The target is a DUF1465 family protein from a Geminicoccaceae bacterium, or possibly one domain of it. The site is a largely helical surface mixing hydrophobic and charged side chains, and the binder is a 63-residue minibinder with two helices. All structures and binding effects described here are computed predictions, not measurements.

Target sequence: MSVVPLGSHGPSRRRSLLDMLLDEAVELAEAVRDYISERIPQDVNAVNAVDRLRESAEISRITSRVSFSVAWLLSRRAVLAGEISHEESLDDAYRLGGTGICDVEGDLPSTAPSRFLGLSQRSHSLYTRIARLDRDLDGRAGPLPG

Starting binder: MKIEEEEEEYRKEILKILKEWIKLLKQNKSKEISEKELAEEVFEFRQKIEKEAEEIEEELEES

In silico complex, binder last:
Amino acid sequence: MSVVPLGSHGPSRRRSLLDMLLDEAVELAEAVRDYISERIPQDVNAVNAVDRLRESAEISRITSRVSFSVAWLLSRRAVLAGEISHEESLDDAYRLGGTGICDVEGDLPSTAPSRFLGLSQRSHSLYTRIARLDRDLDGRAGPLPG
Amino acid sequence: MKIEEEEEEYRKEILKILKEWIKLLKQNKSKEISEKELAEEVFEFRQKIEKEAEEIEEELEES
């Protein structure tokens, strides 16, 4: 085992886990927005109907992952702000949605742009981490800390 | 034969939703709107996105 000096002990965590995940979700949403805005369908000769549907499904999956993650995160912040109770927040309306769609890895061809593949991977990572936190809600007596 | 047109309209709708959603999240971060207001807006968006995603997956399974 090696000893790595921590350097100066940093202050206690200043941003909450929820704030950090929200920042990540916003950055990802912006990257997806930019990709969709900048996508040029000029090479229609190289794309068949099945590949277009696969791209559309993956865009939808990425967007769903971000949207459900953000809704979940905002619901948790509403609990901390006192706008809903912890017990109320365990109801299905406030839990992570999108099971069956968002938790599936995308089915993209190897020729998909690497930028798009990266967005698919980032959104899956975010959703999966949120899903783990959501499952942890069932074992908690109180809300996730702010 | 209208599938391609529906796909393009869906992508445009998703882009519109993302742009508005990002704007709302940034307004919330600056405290211009409440967490509850924002969650209600996002809830409506997520339901629409979930419905559209299910329709696309069904089309892929049929083709």

Each trial makes substitutions in the parent sequence, the best binder so far, and is compared with it.

What happens with glutamate 7 to serine and serine 63 to lysine? The variant ranks about level, and the parent sequence stays. Ser7 gives up a salt bridge to target Arg52, while Lys63 reaches target Val50. Either the bridge matters little or the changes offset each other.

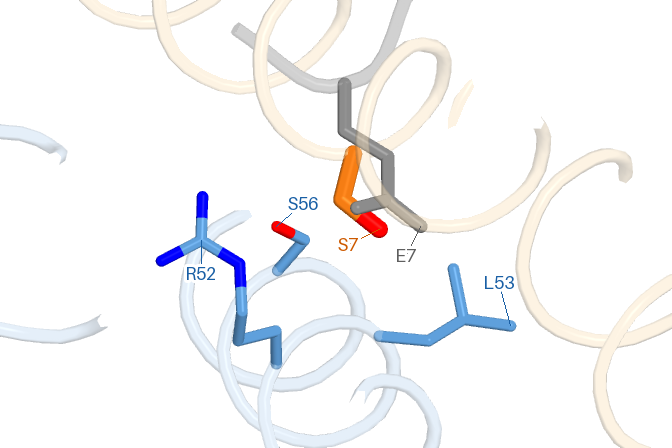
Glutamate 7 to serine near target Arg52, Leu53 and Ser56, with the old side chain gray, the new one orange and target residues blue. Only one of the repeated predictions is pictured each time, with dashes for its possible hydrogen bonds; the discussion ignores those that don't recur across predictions.

How do glutamate 35 to proline and glutamate 52 to valine fare? They rank far higher and are carried forward. Pro35 trades a salt bridge with target Arg77 for packing against Arg77 and Ala78, and leaves one less negative charge near target Glu83. Position 52 has no lasting target contact either way, though its share of the gain cannot be separated.

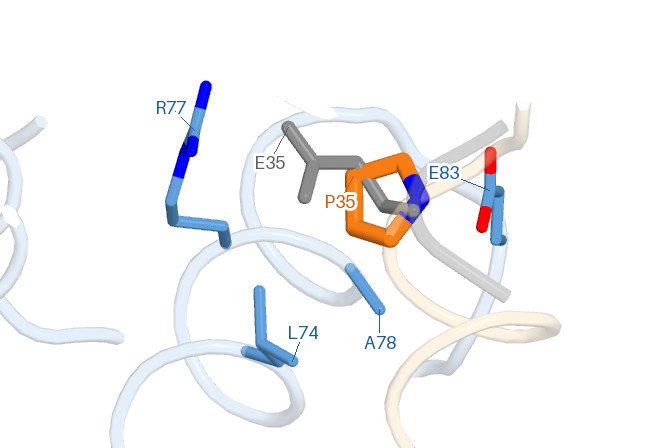
Glutamate 35 to proline beside target Leu74, Arg77, Ala78 and Glu83.

What about tyrosine 10 to phenylalanine with lysine 29 to methionine? This pair ranks higher and joins the parent sequence. Phe10 lies against target Leu53 as tyrosine did, and Met29 only grazes target Asp23. These small contact changes do not explain the gain.

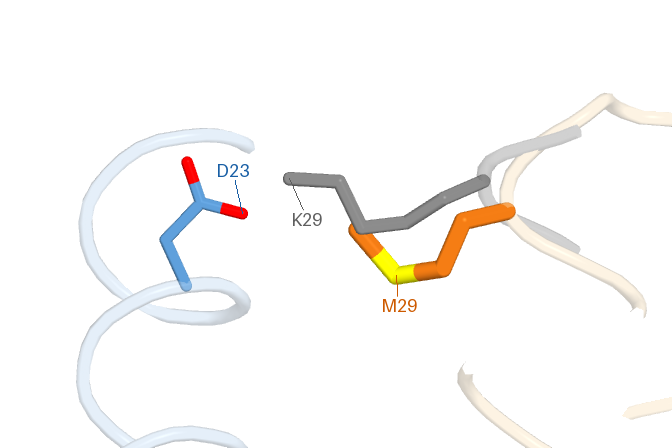
Lysine 29 to methionine near target Asp23.

Do proline 35 to isoleucine and isoleucine 49 to methionine change the ranking? Hardly, so neither is kept. Ile35 spreads across target Leu74, Ser75, Ala78 and Tyr94, and Met49 exchanges target Ser64 for Ser60. Hydrogen bonds to target Glu83 disappear, perhaps cancelling the extra packing.

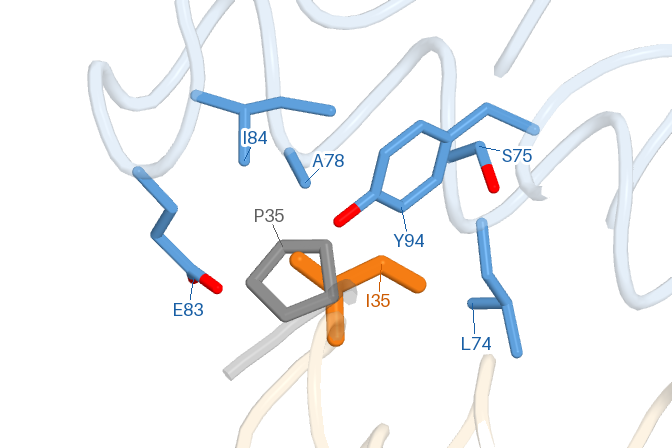
Proline 35 to isoleucine near target Leu74, Ala78 and Tyr94, with the old binder laid onto the new pose.

Where do isoleucine 56 to proline and glutamate 59 to aspartate lead? The design ranks far lower, with no reliable placement on the target. Ile56 had rested on target Leu53, Ser56 and Ala57, whereas Glu59 only brushed Leu53. Proline lacks a backbone NH and probably disrupts the second helix here.

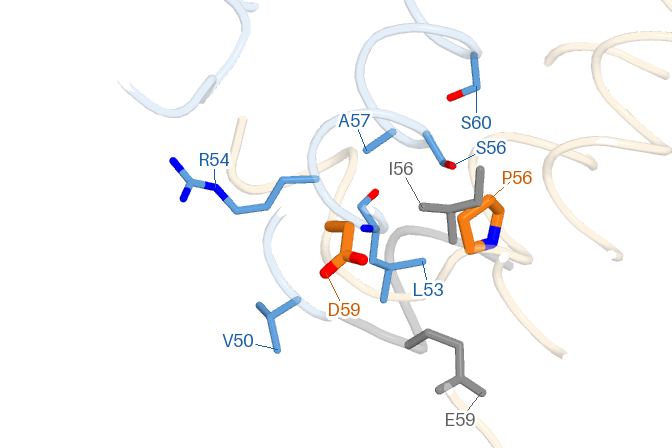
Isoleucine 56 to proline and glutamate 59 to aspartate near target Leu53, Ser56 and Ala57, laid onto the earlier pose.

What follows from arginine 11 to leucine and isoleucine 49 to alanine? The result ranks lower and is dropped. Leu11 removes a positive charge near target Arg39 and Arg52 and packs against target Ile40, Ser56 and Ile59, which looks favorable. Ala49 still reaches target Thr63 and Ser64, but its smaller bulk may be the cost.

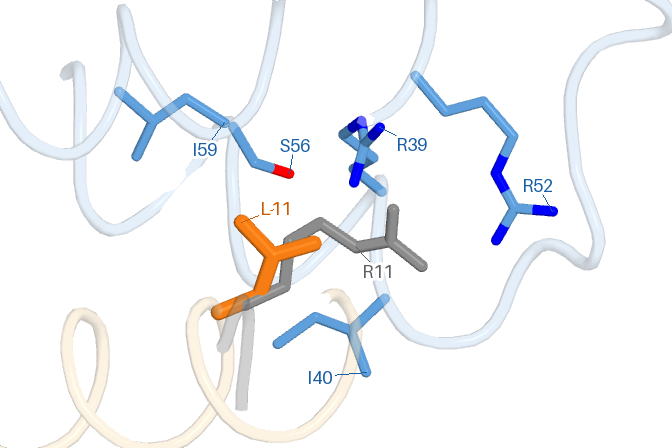
Arginine 11 to leucine among target Arg39, Ile40, Arg52 and Ile59.

How does the binder take leucine 38 to tryptophan with isoleucine 56 to alanine? It ranks far lower. Trp38 adds target Ala71 to the existing Leu74 contact, but Ala56 loses hold of target Leu53, Ser56 and Ala57, and the binder shifts. An oversized ring, an emptied space or both could be responsible.

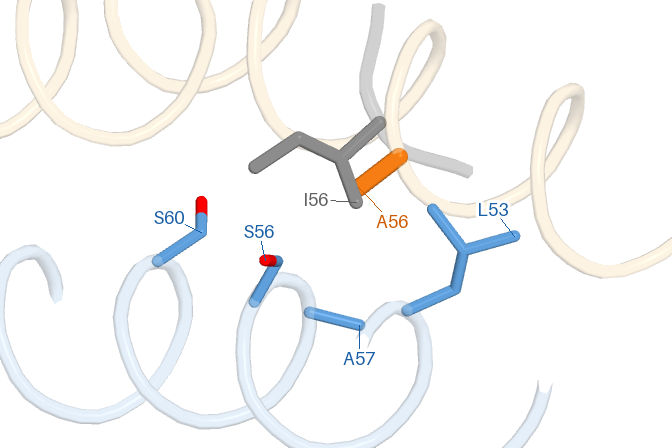
Isoleucine 56 to alanine opposite target Leu53, Ser56 and Ala57.

And arginine 11 to asparagine with leucine 38 to phenylalanine? These rank higher and give a new parent sequence. Neutral Asn11 escapes the repulsion from target Arg39 and Arg52 and hydrogen-bonds to target Asp43 and Ser56. Phe38 covers target Ala71 as well as Leu74. Either could contribute.

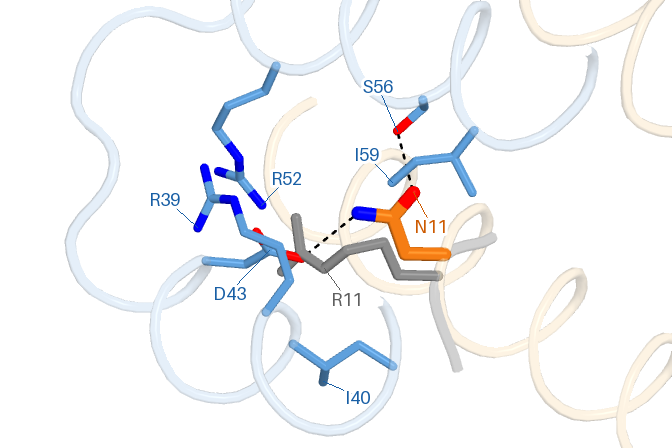
Arginine 11 to asparagine among target Arg39, Asp43, Arg52 and Ser56.

What comes of leucine 15 to glutamine and valine 42 to leucine? The pair ranks far lower. Leu15 had spanned target Arg33, Ile36, Ser37 and Ile40, and polar Gln15 retains only Ile36. Since Leu42 still meets target Ala71, the lost packing at position 15 is the likelier cause.

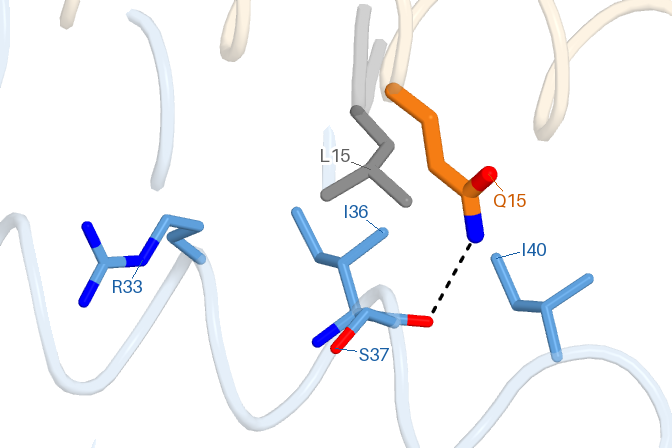
Leucine 15 to glutamine against target Arg33, Ile36, Ser37 and Ile40.

What is the effect of glutamate 4 to arginine and isoleucine 22 to proline? The variant ranks far lower and has no dependable binding position. Glu4 had no stable target contact, but Ile22 sat against target Ala29, Glu30 and Arg33. Proline likely both removes that packing and distorts the first helix.

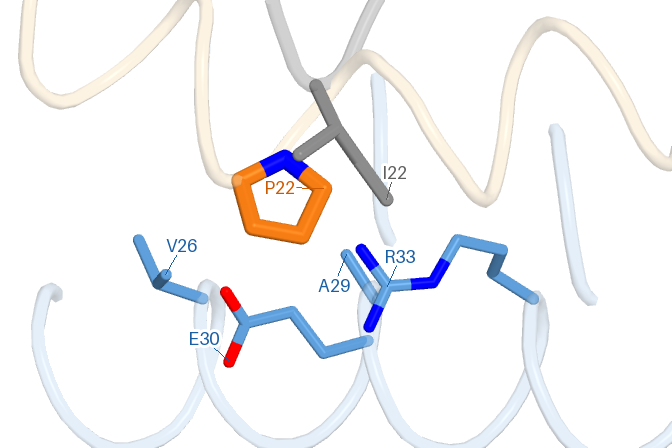
Isoleucine 22 to proline near target Ala29, Glu30 and Arg33, laid onto the earlier pose.

How do leucine 18 to lysine and phenylalanine 38 to leucine compare? They rank far lower, leaving the binder's placement uncertain. Leu18 had nestled among target Val32, Arg33 and Thr63, where lysine would presumably bury a positive charge beside another. Leucine at 38 appeared in earlier well-placed designs, so suspicion falls mainly on Lys18.

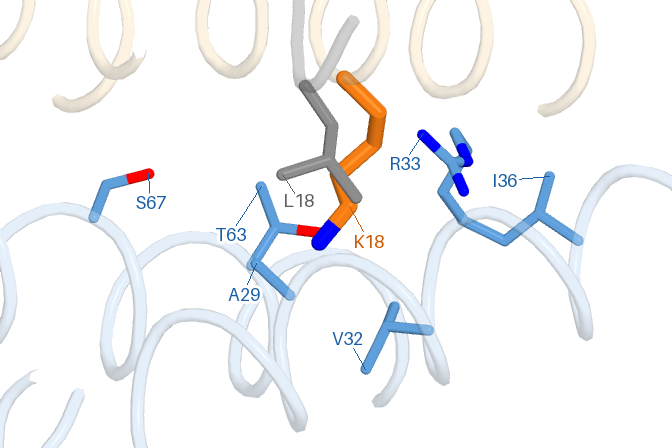
Leucine 18 to lysine among target Val32, Arg33 and Thr63.

Suppose phenylalanine 38 to leucine comes with alanine 39 to tryptophan? The combination ranks lower. Leu38 lets go of target Ala71, while Trp39 reaches beyond target Tyr94 to Ala71, Leu74 and Ser75. Binder Trp21 loses its hydrogen bond to target Ser67, so the added bulk may unsettle neighboring contacts.

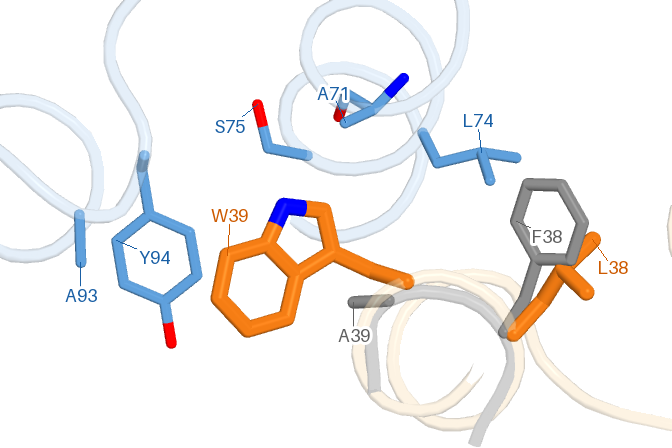
Alanine 39 to tryptophan and phenylalanine 38 to leucine near target Ala71, Leu74 and Tyr94, with the old binder laid onto the new pose.

What do isoleucine 22 to leucine and phenylalanine 45 to threonine do? Together they rank lower. Leu22 keeps target Arg33 but loses Ala29 and Glu30, suggesting that shape matters as well as hydrophobicity. Thr45 no longer reaches target Ser67 and Phe68.

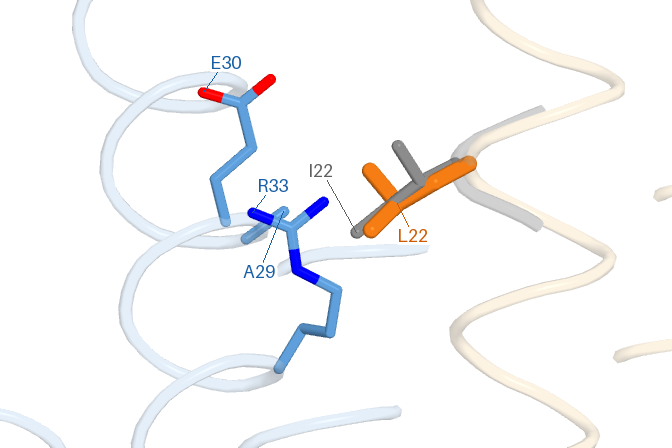
Isoleucine 22 to leucine beside target Ala29, Glu30 and Arg33.

How about phenylalanine 45 to glutamine with alanine 53 to proline? This design ranks far lower. Gln45 gives up target Ser67 and Phe68. Pro53 presses more closely on target Ser60 and Ile101 than alanine did, but probably strains the helix that carries it.

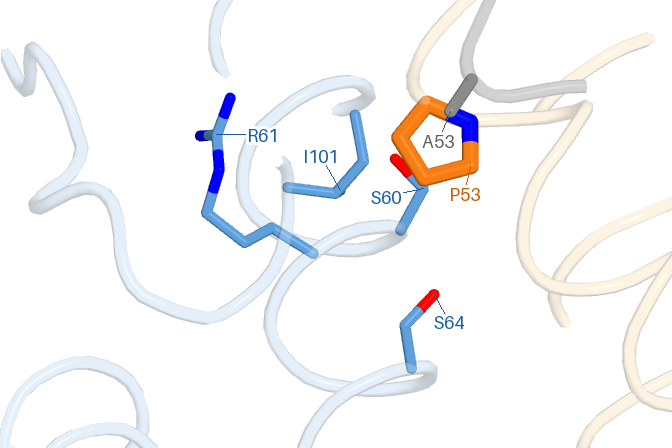
Alanine 53 to proline near target Ser60 and Ile101.

Where do isoleucine 22 to alanine and phenylalanine 38 to alanine land? They rank far lower. Ala22 loses target Ala29 and Glu30 and only skims Arg33, while Ala38 keeps target Leu74 but not Ala71. Both helices lose hydrophobic bulk, plausibly loosening the fit.

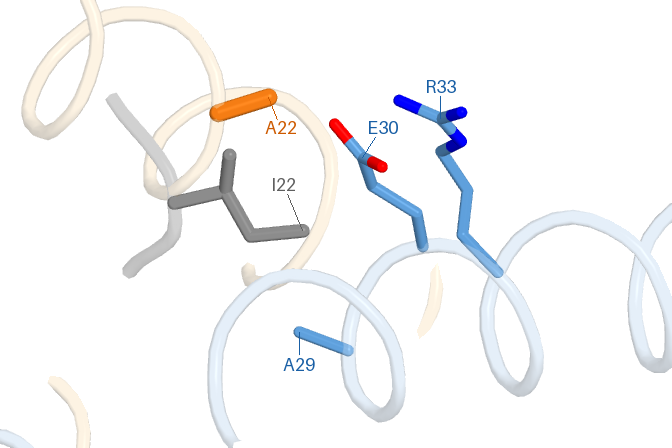
Isoleucine 22 to alanine facing target Ala29, Glu30 and Arg33.

What results from lysine 19 to tryptophan and tryptophan 21 to asparagine? The binder ranks far lower and cannot be placed with confidence. Lys19 had lain along target Arg33, and Trp21 had covered target Ser67 and Ala71, hydrogen-bonding to the serine. Asparagine probably cannot fill that space, though Trp19 may also interfere.

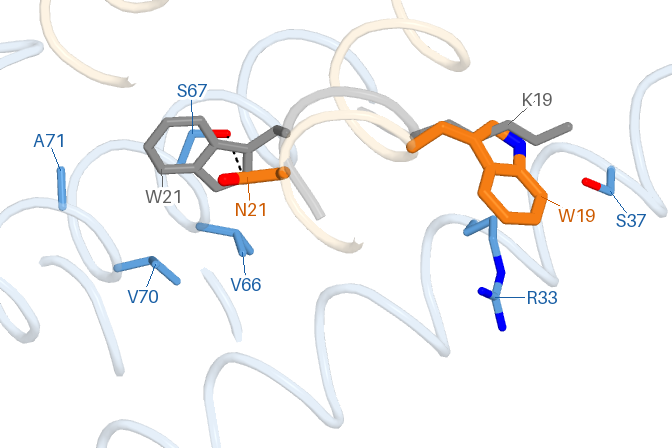
Tryptophan 21 to asparagine and lysine 19 to tryptophan near target Arg33, Ser67 and Ala71.

What if the substitutions are glutamate 7 to lysine and isoleucine 56 to leucine? The ranking is essentially unchanged, and the parent sequence stands. Lys7 loses its target contacts, including the Arg52 salt bridge, which again seems dispensable. Leu56 leaves target Ala57 but holds Ser56, apparently enough.

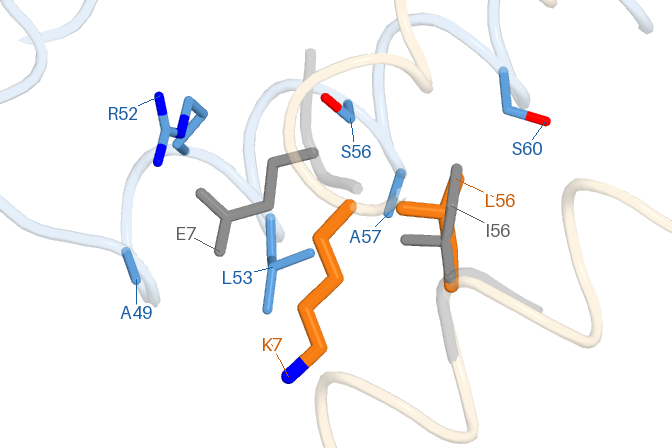
Isoleucine 56 to leucine and glutamate 7 to lysine near target Arg52, Ser56 and Ala57.

How do glutamate 7 to alanine and phenylalanine 45 to threonine perform? They rank about even and are not adopted. Ala7 replaces the salt bridge with packing on target Arg52 and Leu53 and a backbone hydrogen bond to target Ser56. Thr45 again loses target Ser67 and Phe68, so that loss is either minor or compensated.

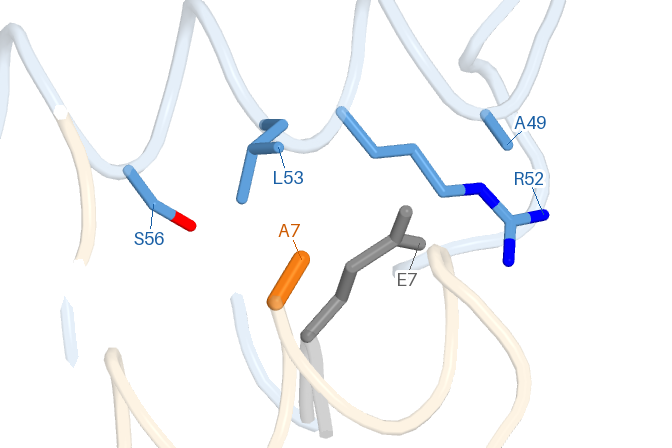
Glutamate 7 to alanine beside target Arg52, Leu53 and Ser56.

And glutamate 7 to alanine with tryptophan 21 to phenylalanine? The pair ranks higher and is kept. Ala7 again meets target Arg52 and Ser56, and binder Ile3 settles on target Ala49 and Leu53. Phe21 forgoes the hydrogen bond to target Ser67 but still packs there, moving from target Ala71 to Val70. Neither substitution is tested alone, so the credit stays shared.

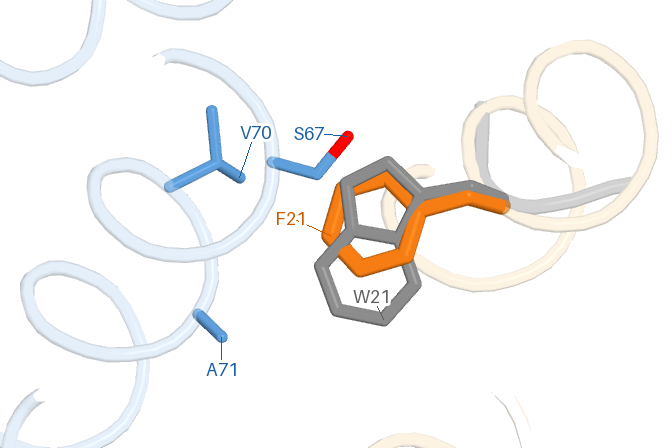
Tryptophan 21 to phenylalanine against target Ser67, Val70 and Ala71.

This is the best design overall, ranking far higher than the start with a confidently predicted interface. It carries Ala7, Phe10, Asn11, Phe21, Met29, Pro35, Phe38 and Val52.

Final binder: MKIEEEAEEFNKEILKILKEFIKLLKQNMSKEISPKEFAEEVFEFRQKIEKVAEEIEEELEES

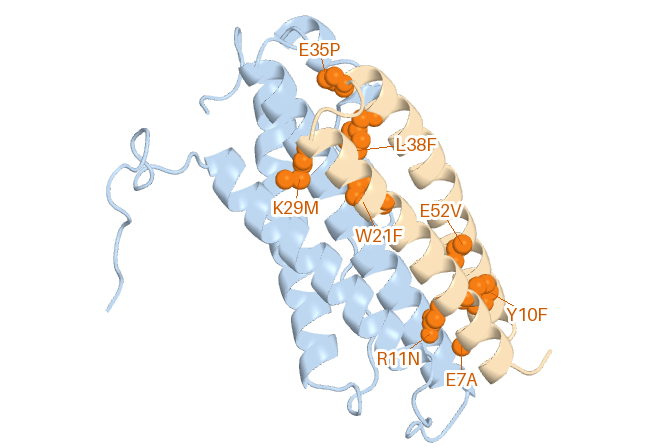
The final complex, with the target pale blue, the binder pale orange and side chains that differ from the start as orange spheres.

Allowing for the paired substitutions, the predictions favor hydrophobic packing from both helices. On the first, binder Leu15, Leu18 and Ile22 cover the target stretch from Ala29 to Ile40, and an aromatic ring at 21 suits target Ser67 and Val70. On the second, they favor phenylalanine at 38 over target Ala71 and Leu74, and isoleucine or leucine at 56 against target Ser56. Near the target's arginines, they lean toward a small side chain at binder position 7, a neutral polar one at 11, and proline or isoleucine at 35.

The predictions disfavor polar or charged residues at binder positions 15, 18 and 21, alanine at 22, 38, 49 and 56, tryptophan at 38 or 39, and proline within the helices at 22, 53 or 56. Close hydrophobic fit on intact helices appears to matter more to predicted binding than the salt bridges to target Arg52 and Arg77.